# A minibinder for an EpsI family protein

The binder covers a mixed surface on an EpsI family protein from a Gemmatimonadota bacterium, where nonpolar side chains on helices lie beside lysines, polar loops and a patch of strand.

Target sequence: MREWHRWLPGGLLAAGCLLNATLLARRATSTPLIAPIASVAVTSLGVPGTDIAISPEEQRVAGMTAFILRGYEPPGRPPYSIFVSYYDEQRQGKSIHSPKNCLPGAGWEPVDSKPVVLETTAGPVTVNRWRLVREGKTAIVYYWYQGRGRVEHDEFRVKFDLLRDAAIHGRTEEALVRIFVQIDGKDVDAADAVARDAALLLVADVNRILPPL

Starting binder, 68 residues: SRERIIERLKRVSDLFLIIRKDFKNEFKFYFKYGSKEKRKLARKQEKYVIFFLSYIISSLRAIIRALQ

Here is the predicted structure of the unmutated complex.
């Protein structure tokens, strides 16, 4: 018991030094994309995307630096949309938000949530997968956070990574990537398959436009 | 300089405010849609996590005031 109190002053000093070093670290700056966001997912699964409008009010409230929202209709597969939003810096009024905050407000009720591992050419990554229902319709949603050298799905770990990178590198830029597949009821396996196939391509395509760490 | 330190502390405080808001929303999601077991655990975890984040925010704001 006495031994832990000997480490307490040293531990506090170390924490204070670390805090002081982070306070004196490089100042936060906005970090622009290295290629236009419009160049992401021009096609997906061999078909061209069609831009879907987001109201100016919704854009203003979200505070996104850049975004795409596109619909895709691959032959013989469920149609889907891809949403990629980018924040070149995060602060109050301009921060990335989980789809958990808006989809239930639009009437979608979550019925299950299970992370999915995608086997990308650069190794495995884990993404969020939701199944939602609204008025007899089903939606399958894949989403993740991407930036600063990571693909991350865990809502808490994303925030820890944000703090660390802000402190060490002065960087808070990040993309939210979402794939939305709406079906009538029973094609859950087909929706999962198309979302997974689209997500595999999208991870690399989004990484191409993100500034390196 | 003192001015740089104050601005950096405000930046850090701002990040913790964002994180606290996002964690509150995450816990709110589990309260509404989680199983009975998950809601009980999340309610307990929220108490400690939100208290900790609020303590950090308050401490940063106190330090900022002392430097001004």
């Amino acid at each position: 018991m006495r031994e832990w109190h000997r480490w307490l002053p040293g531990g506090l000093l170390a924490a204070g030094c670390l805090l002081n070093a982070t306070l004196l670290a490089r100042r936060a700056t906005s970090t622009p994309l290295i290629a236009p966001i419009a160049s992401v997912a021009v096609t997906s699964l061999g078909v061209p995307g069609t831009d879907i409008a987001i109201s100016p009010e919704e854009q203003r409230v979200a505070g996104m630096t850049a975004f795409i929202l596109r619909g895709y209709e691959p032959p013989g597969r469920p149609p889907y949309s891809i949403f990629v939003s980018y924040y070149d810096e995060q602060r109050q009024g301009k921060s990335i938000h989980s789809p958990k905050n808006c989809l239930p407000g639009a009437g979608w009720e979550p019925v299950d949530s299970k992370p999915v591992v995608l086997e990308t050419t650069a190794g495995p990554v884990t993404v969020n997968r939701w199944r939602l229902v609204r008025e007899g319709k089903t939606a399958i949603v894949y989403y993740w956070y991407q930036g600063r050298g990571r693909v991350e799905h865990d809502e808490f770990r994303v925030k820890f990574d944000l703090l660390r990178d802000a402190a060490i590198h002065g960087r808070t830029e990040e993309a939210l990537v979402r794939i939305f597949v709406q079906i009538d009821g029973k094609d859950v396996d087909a929706a999962d398959a198309v979302a997974r196939d689209a997500a595999l391509l999208l991870v690399a395509d989004v990484n191409r436009i993100l500034p390196p760490l | 300089s003192r001015e740089r330190i104050i601005e950096r502390l405000k930046r850090v405080s701002d990040l913790f405010l964002i994180i606290r808001k996002d964690f509150k929303n995450e816990f709110k999601f589990y309260f509404k849609y989680g199983s009975k077991e998950k809601r009980k655990l999340a309610r307990k975890q929220e108490k400690y996590v939100i208290f900790f984040l609020s303590y950090i925010i308050s401490s940063l704001r106190a330090i900022i005031r002392a430097l001004q």

Initially, the binder's first helix lays F16, I19, F23 and F27 along target F156, K159 and L163. Binder D22 and E26 form salt bridges with target K159 and K100, respectively, and binder F29 rests against target K100, P110 and W130. All structures and binding effects described here come from computation, not experiment. Each design is made from the working design, the best one so far.

1. The design with R4Q, D14K, F23Y and E26H is predicted to be a far worse binder. It has no reliable pose, so its new contacts are unknown. Binder E26 can no longer offer an acid to target K100, a plausible cost, but the four replacements cannot be judged separately.

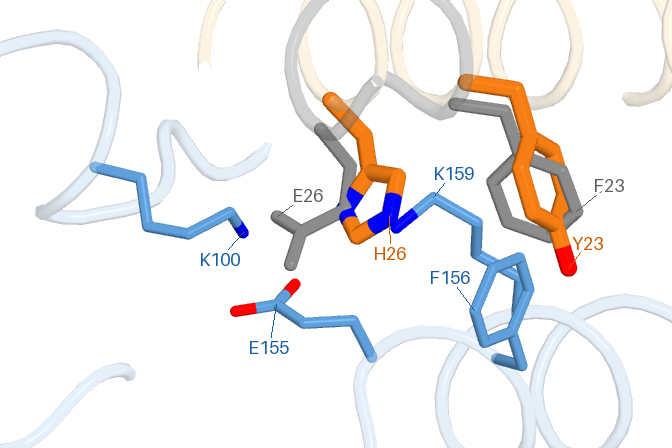
Binder F23Y and E26H near target K100, E155, F156 and K159, with old side chains gray, new ones orange and target residues blue. In every panel, a dashed line is a polar contact in that particular model; the text counts only contacts that most of the models share.

2. Against the working design, the R4K, I5V, R8Q and Y33K variant loses on predicted affinity. Binder Q8 gains a hydrogen bond to the backbone of target R26, but K33 only grazes target E109 and P110, where tyrosine lay against P104 and P110. The salt bridge from binder R11 to target E89 also goes. These losses may outweigh the gains.

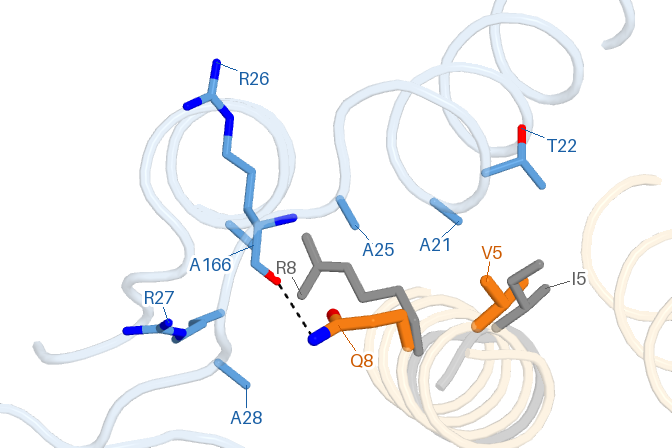
Binder R8Q and I5V near target A21, T22, A25 and R26.

3. Combining R4Q, R8A, D14Q and N25H leaves predicted affinity about level. Binder A8 settles against target A21 and A25, H25 hydrogen-bonds to target N101, and Q4 removes a positive charge near target R27. Perhaps offsetting this, binder R11 loses its salt bridge and Y33 parts from target P104.

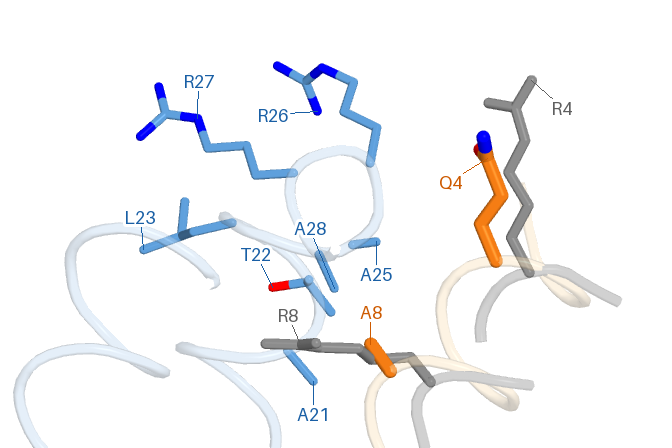
Binder R8A and R4Q near target A21, A25 and R27.

4. The R8Q, L17R and F23Y variant's modelled binding parallels that of the working design. Binder Y23 keeps the ring's contacts with target F156 and K159 and adds a hydrogen bond to the F156 backbone. However, binder R17 only brushes target Q92, where leucine made firmer contact, and binder I19 loses target L163.

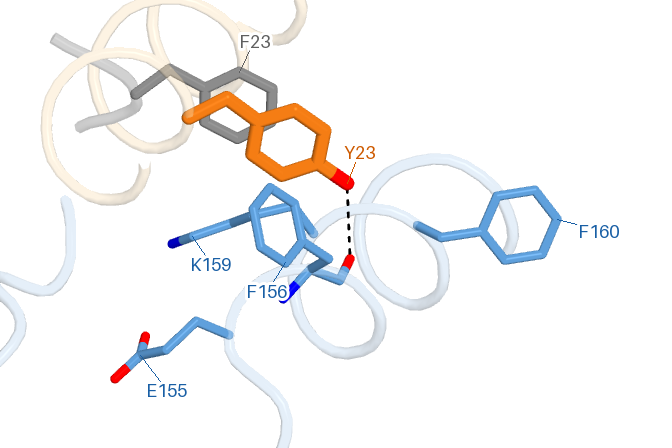
Binder F23Y near target F156, K159 and F160.

5. D14E is predicted to be a roughly neutral change. Already beside target Q92, the binder's acid now reaches that residue's backbone and forms a salt bridge with target R91. Binder R11 also comes near that arginine, and their repulsion may cancel the benefit.

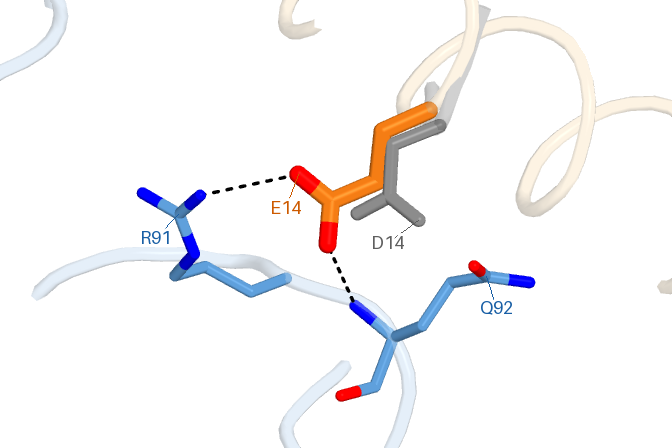
Binder D14E beside target R91 and Q92.

6. Against the working design, F23H loses on computed affinity. Histidine still meets target F156 but gives up target K159, and neighbouring binder N25 and E26 lose some packing. This site seems to prefer a more hydrophobic side chain, able to cover both the target's ring and the hydrocarbon stem of its lysine.

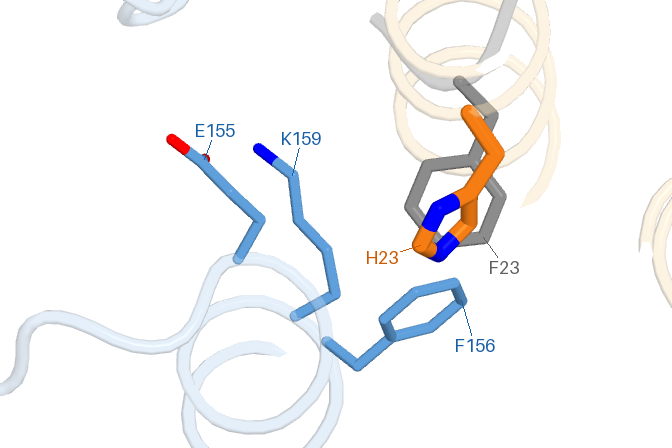
Binder F23H near target E155, F156 and K159.

7. Together, R8Q, D14T, F27R and F29I bring a large loss of predicted affinity. No dependable binding geometry emerges. Two binder rings disappear, F27 from target F156 and F29 from target K100, P110 and W130, so lost aromatic packing is a reasonable suspect.

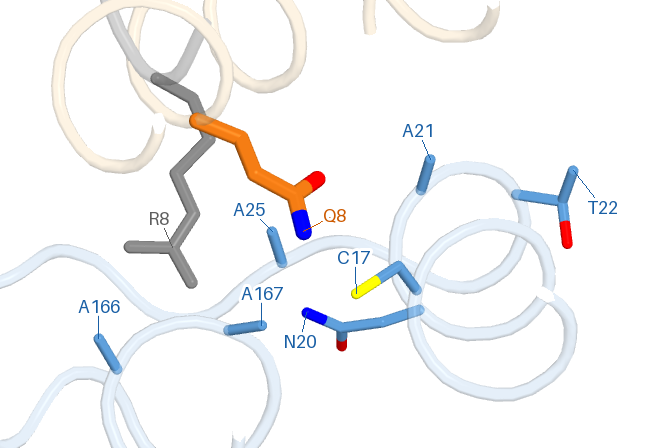
Binder R8Q near target A21, T22 and A25.

8. The R4D, I18L, E26M and F29E variant falls far below the working design in predicted binding. Its placement on the target is uncertain. Methionine cannot keep the salt bridge to target K100, and glutamate puts charge where a ring covered target P110 and W130; either could contribute.

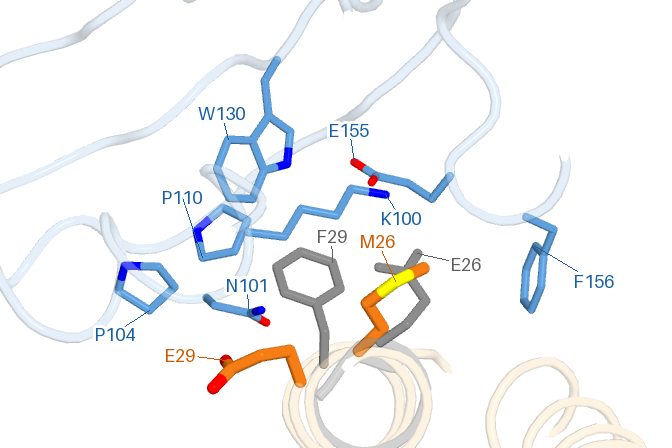
Binder E26M and F29E near target K100, P110, W130 and F156.

9. The design with R11Q, F29Y and Y55S is predicted to be a better binder. Binder Y29 preserves the ring's contacts and adds a hydrogen bond to target W130, while S55, on the second helix, meets target W7. Binder Q11 trades arginine's polar links to target E89, Q90 and T172 for a hydrogen bond to the backbone of target A28. The credit cannot be divided, and all three replacements enter the working design.

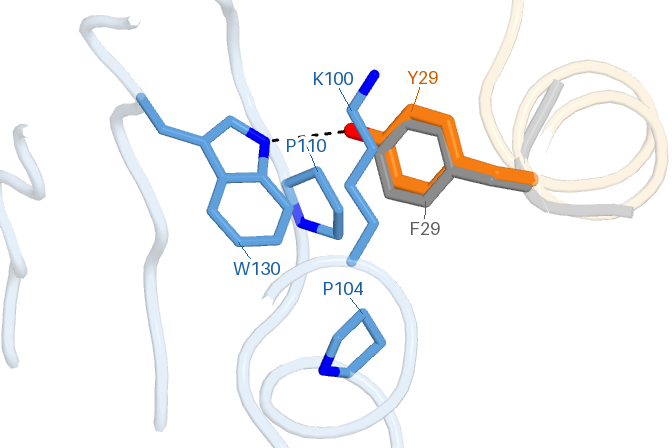
Binder F29Y near target K100, P110 and W130.

10. Against this working design, I19V wins on predicted affinity and is carried forward. Valine touches target K159 and L163 just as isoleucine does, so the contacts do not explain the gain. The smaller branched side chain may simply fit more comfortably.

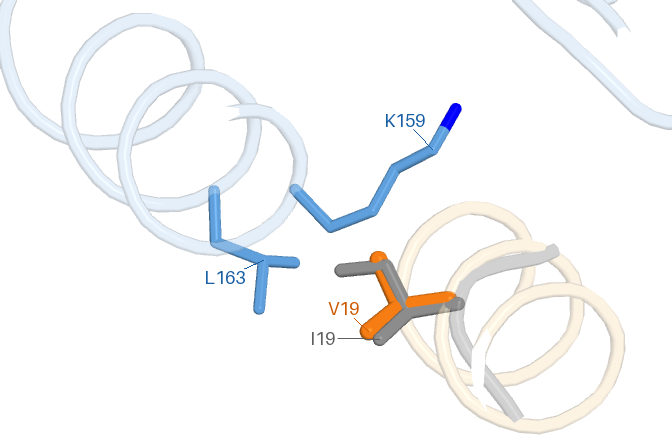
Binder I19V beside target K159 and L163.

11. D14E, in this new background, gives approximate parity in predicted affinity. Either acid lies against target Q92, and this time no salt bridge to target R91 forms. Elsewhere, binder R4 and I63 gain packing while R8 loses a hydrogen bond. Aspartate stays.

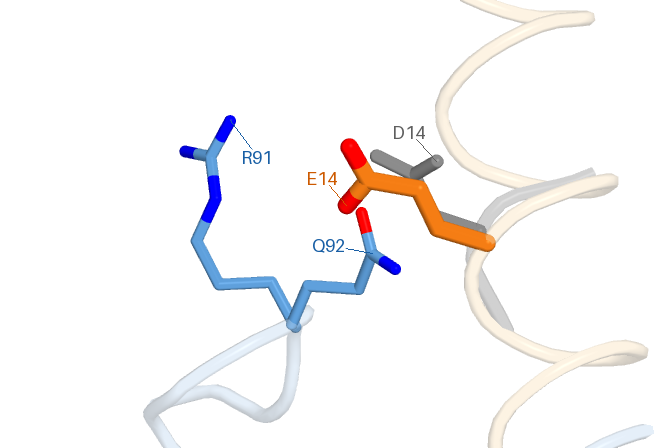
Binder D14E with target R91 and Q92.

12. The V12L, F16Y, F23I and Y30L variant outperforms the working design in modelled binding. Binder L12 reaches target A166 as well as C17, L30 meets target F156, and binder L15 gains target L162 and L163. Binder Y16 keeps target L163 but loses L13 and C17. Binder I23 holds both target F156 and K159, so a ring is not required there. Broader nonpolar coverage may explain the gain, and all four replacements are kept.

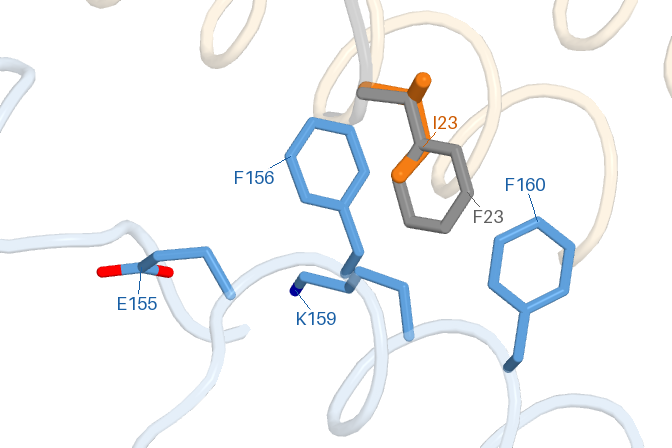
Binder F23I near target F156, K159 and F160.

13. With V19M, Y29W, F51D and S59I, the binder is expected to bind far worse. Binder W29 retains tyrosine's packing partners and I59 meets target A14, but D51 leaves target R6. Binder M19 and L15 both lose target L163, and binder L12 loses target A166. The longer methionine might unsettle this cluster, although its effect is not isolated.

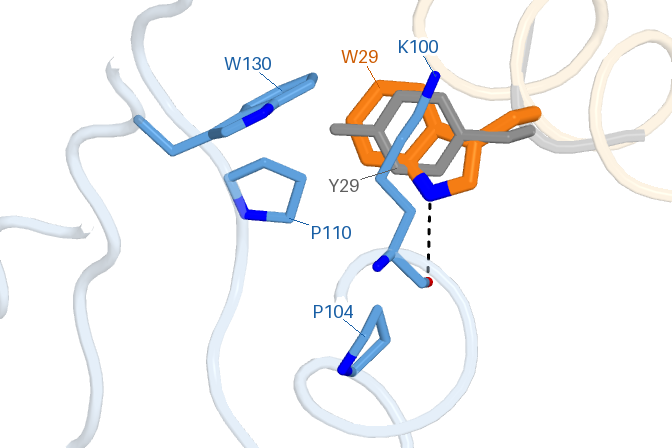
Binder Y29W near target K100, P110 and W130.

14. Against the working design, L60Y roughly ties on predicted affinity. This second-helix side chain shifts from target A14 to C17, while binder R8 changes its hydrogen-bond partners on the target backbone. The exchanges appear to balance, and leucine stays.

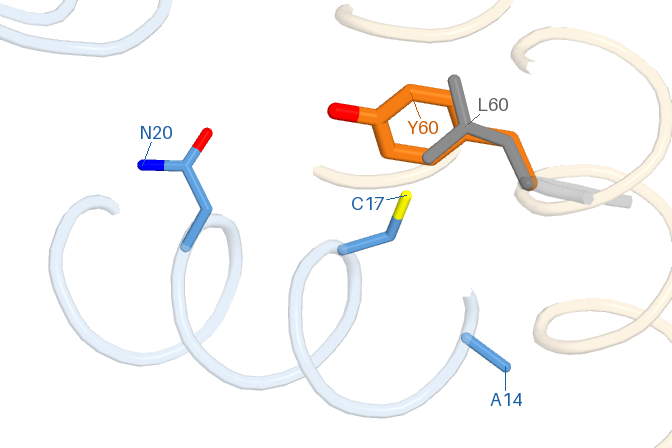
Binder L60Y near target A14, C17 and N20.

15. R4E, F27W and L53K together produce a large drop in computed affinity. Binder W27 only skims target F156, which phenylalanine covered, and E4 makes slight contact with target R27 without a salt bridge. Binder K53 loses leucine's light contact with target F160 and L163. Extra bulk and charge may both suit this nonpolar patch poorly.

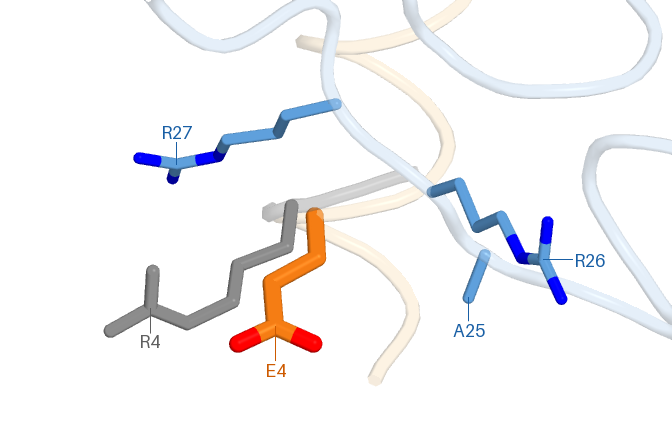
Binder R4E near target A25, R26 and R27.

16. The I5V, Y48P, I56A and I63A variant surpasses the working design in predicted binding. Binder V5 keeps target A21 and T22, and position 48 has no lasting contact before or after. The alanines reduce contact with target L13, A14 and L18, yet binder Y16 gains target L13 and binder V49 gains target F160. Trimming the second helix may let the binder seat differently. All four replacements are carried forward.

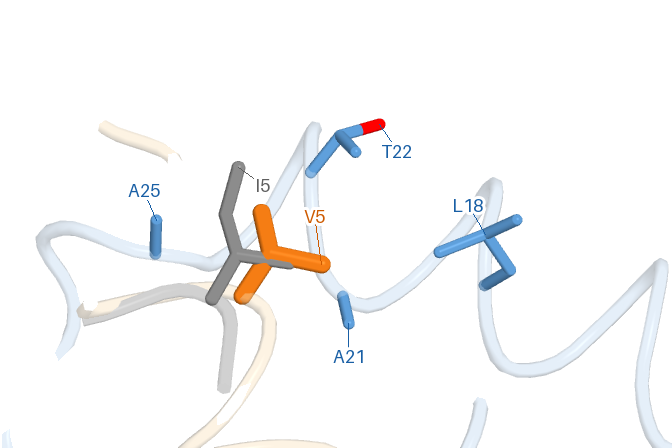
Binder I5V near target L18, A21, T22 and A25.

17. L17I is computed to make little difference to binding. Both isomers merely brush target Q92, suggesting a peripheral position. Binder L12 loses target C17, and the working design is unchanged.

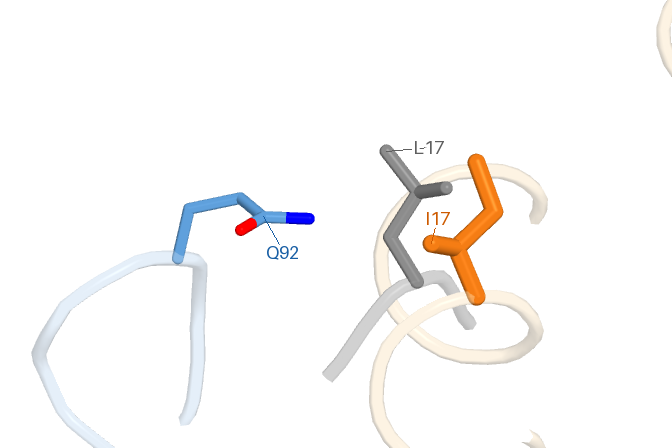
Binder L17I beside target Q92.

18. Against the working design, F51K comes out about even on predicted affinity and is not adopted. Lysine gives up the ring's contact with target R6, and binder V5 loses target A21, so neither contact appears to contribute much.

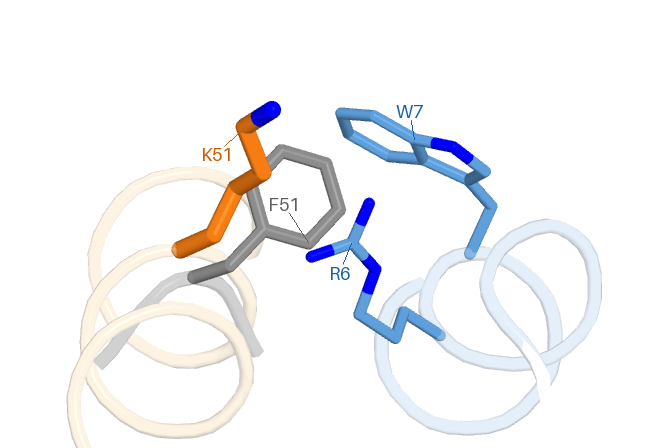
Binder F51K near target R6 and W7.

The best overall is design 16, which carries I5V, R11Q, V12L, F16Y, I19V, F23I, F29Y, Y30L, Y48P, Y55S, I56A and I63A. It is predicted to bind far better than the start, and its interface is modelled with confidence.

Final sequence: SRERVIERLKQLSDLYLIVRKDIKNEFKYLFKYGSKEKRKLARKQEKPVIFFLSSAISSLRAAIRALQ

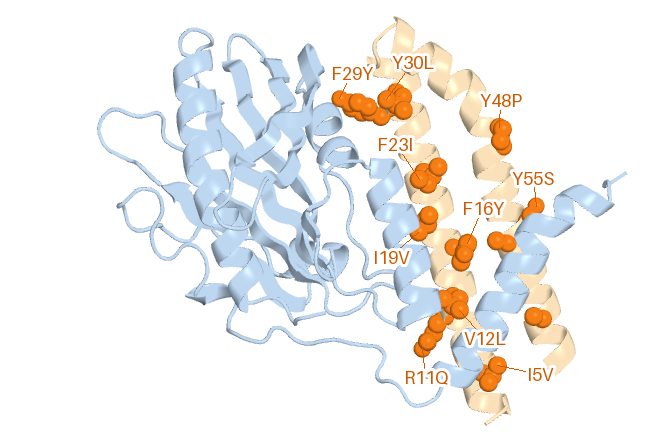
The whole final complex, with the target pale blue, the binder pale orange and side chains that differ from the start as orange spheres.

The predictions favor a long nonpolar face on the binder's first helix. Binder L12, L15, Y16 and V19 cover the region around target L163 and A166, while I23, F27 and L30 gather around target F156. Single replacements support valine over isoleucine at position 19 and a hydrophobic side chain over histidine at 23; most other preferences rest on grouped changes. From the second helix, binder V49, F52 and L53 cover target F160, and alanine suffices at 56 and 63.

Alongside this face, the favored designs keep acids at binder 22 and 26 for target K159 and K100, a tyrosine at 29 that hydrogen-bonds to target W130, and a ring at 33 against target P104 and P110. The predictions disfavor combinations that remove the acid at 26, put methionine at 19, or place charge at 27, 29, 33 or 53. An added hydrogen bond or salt bridge does not by itself ensure better predicted binding.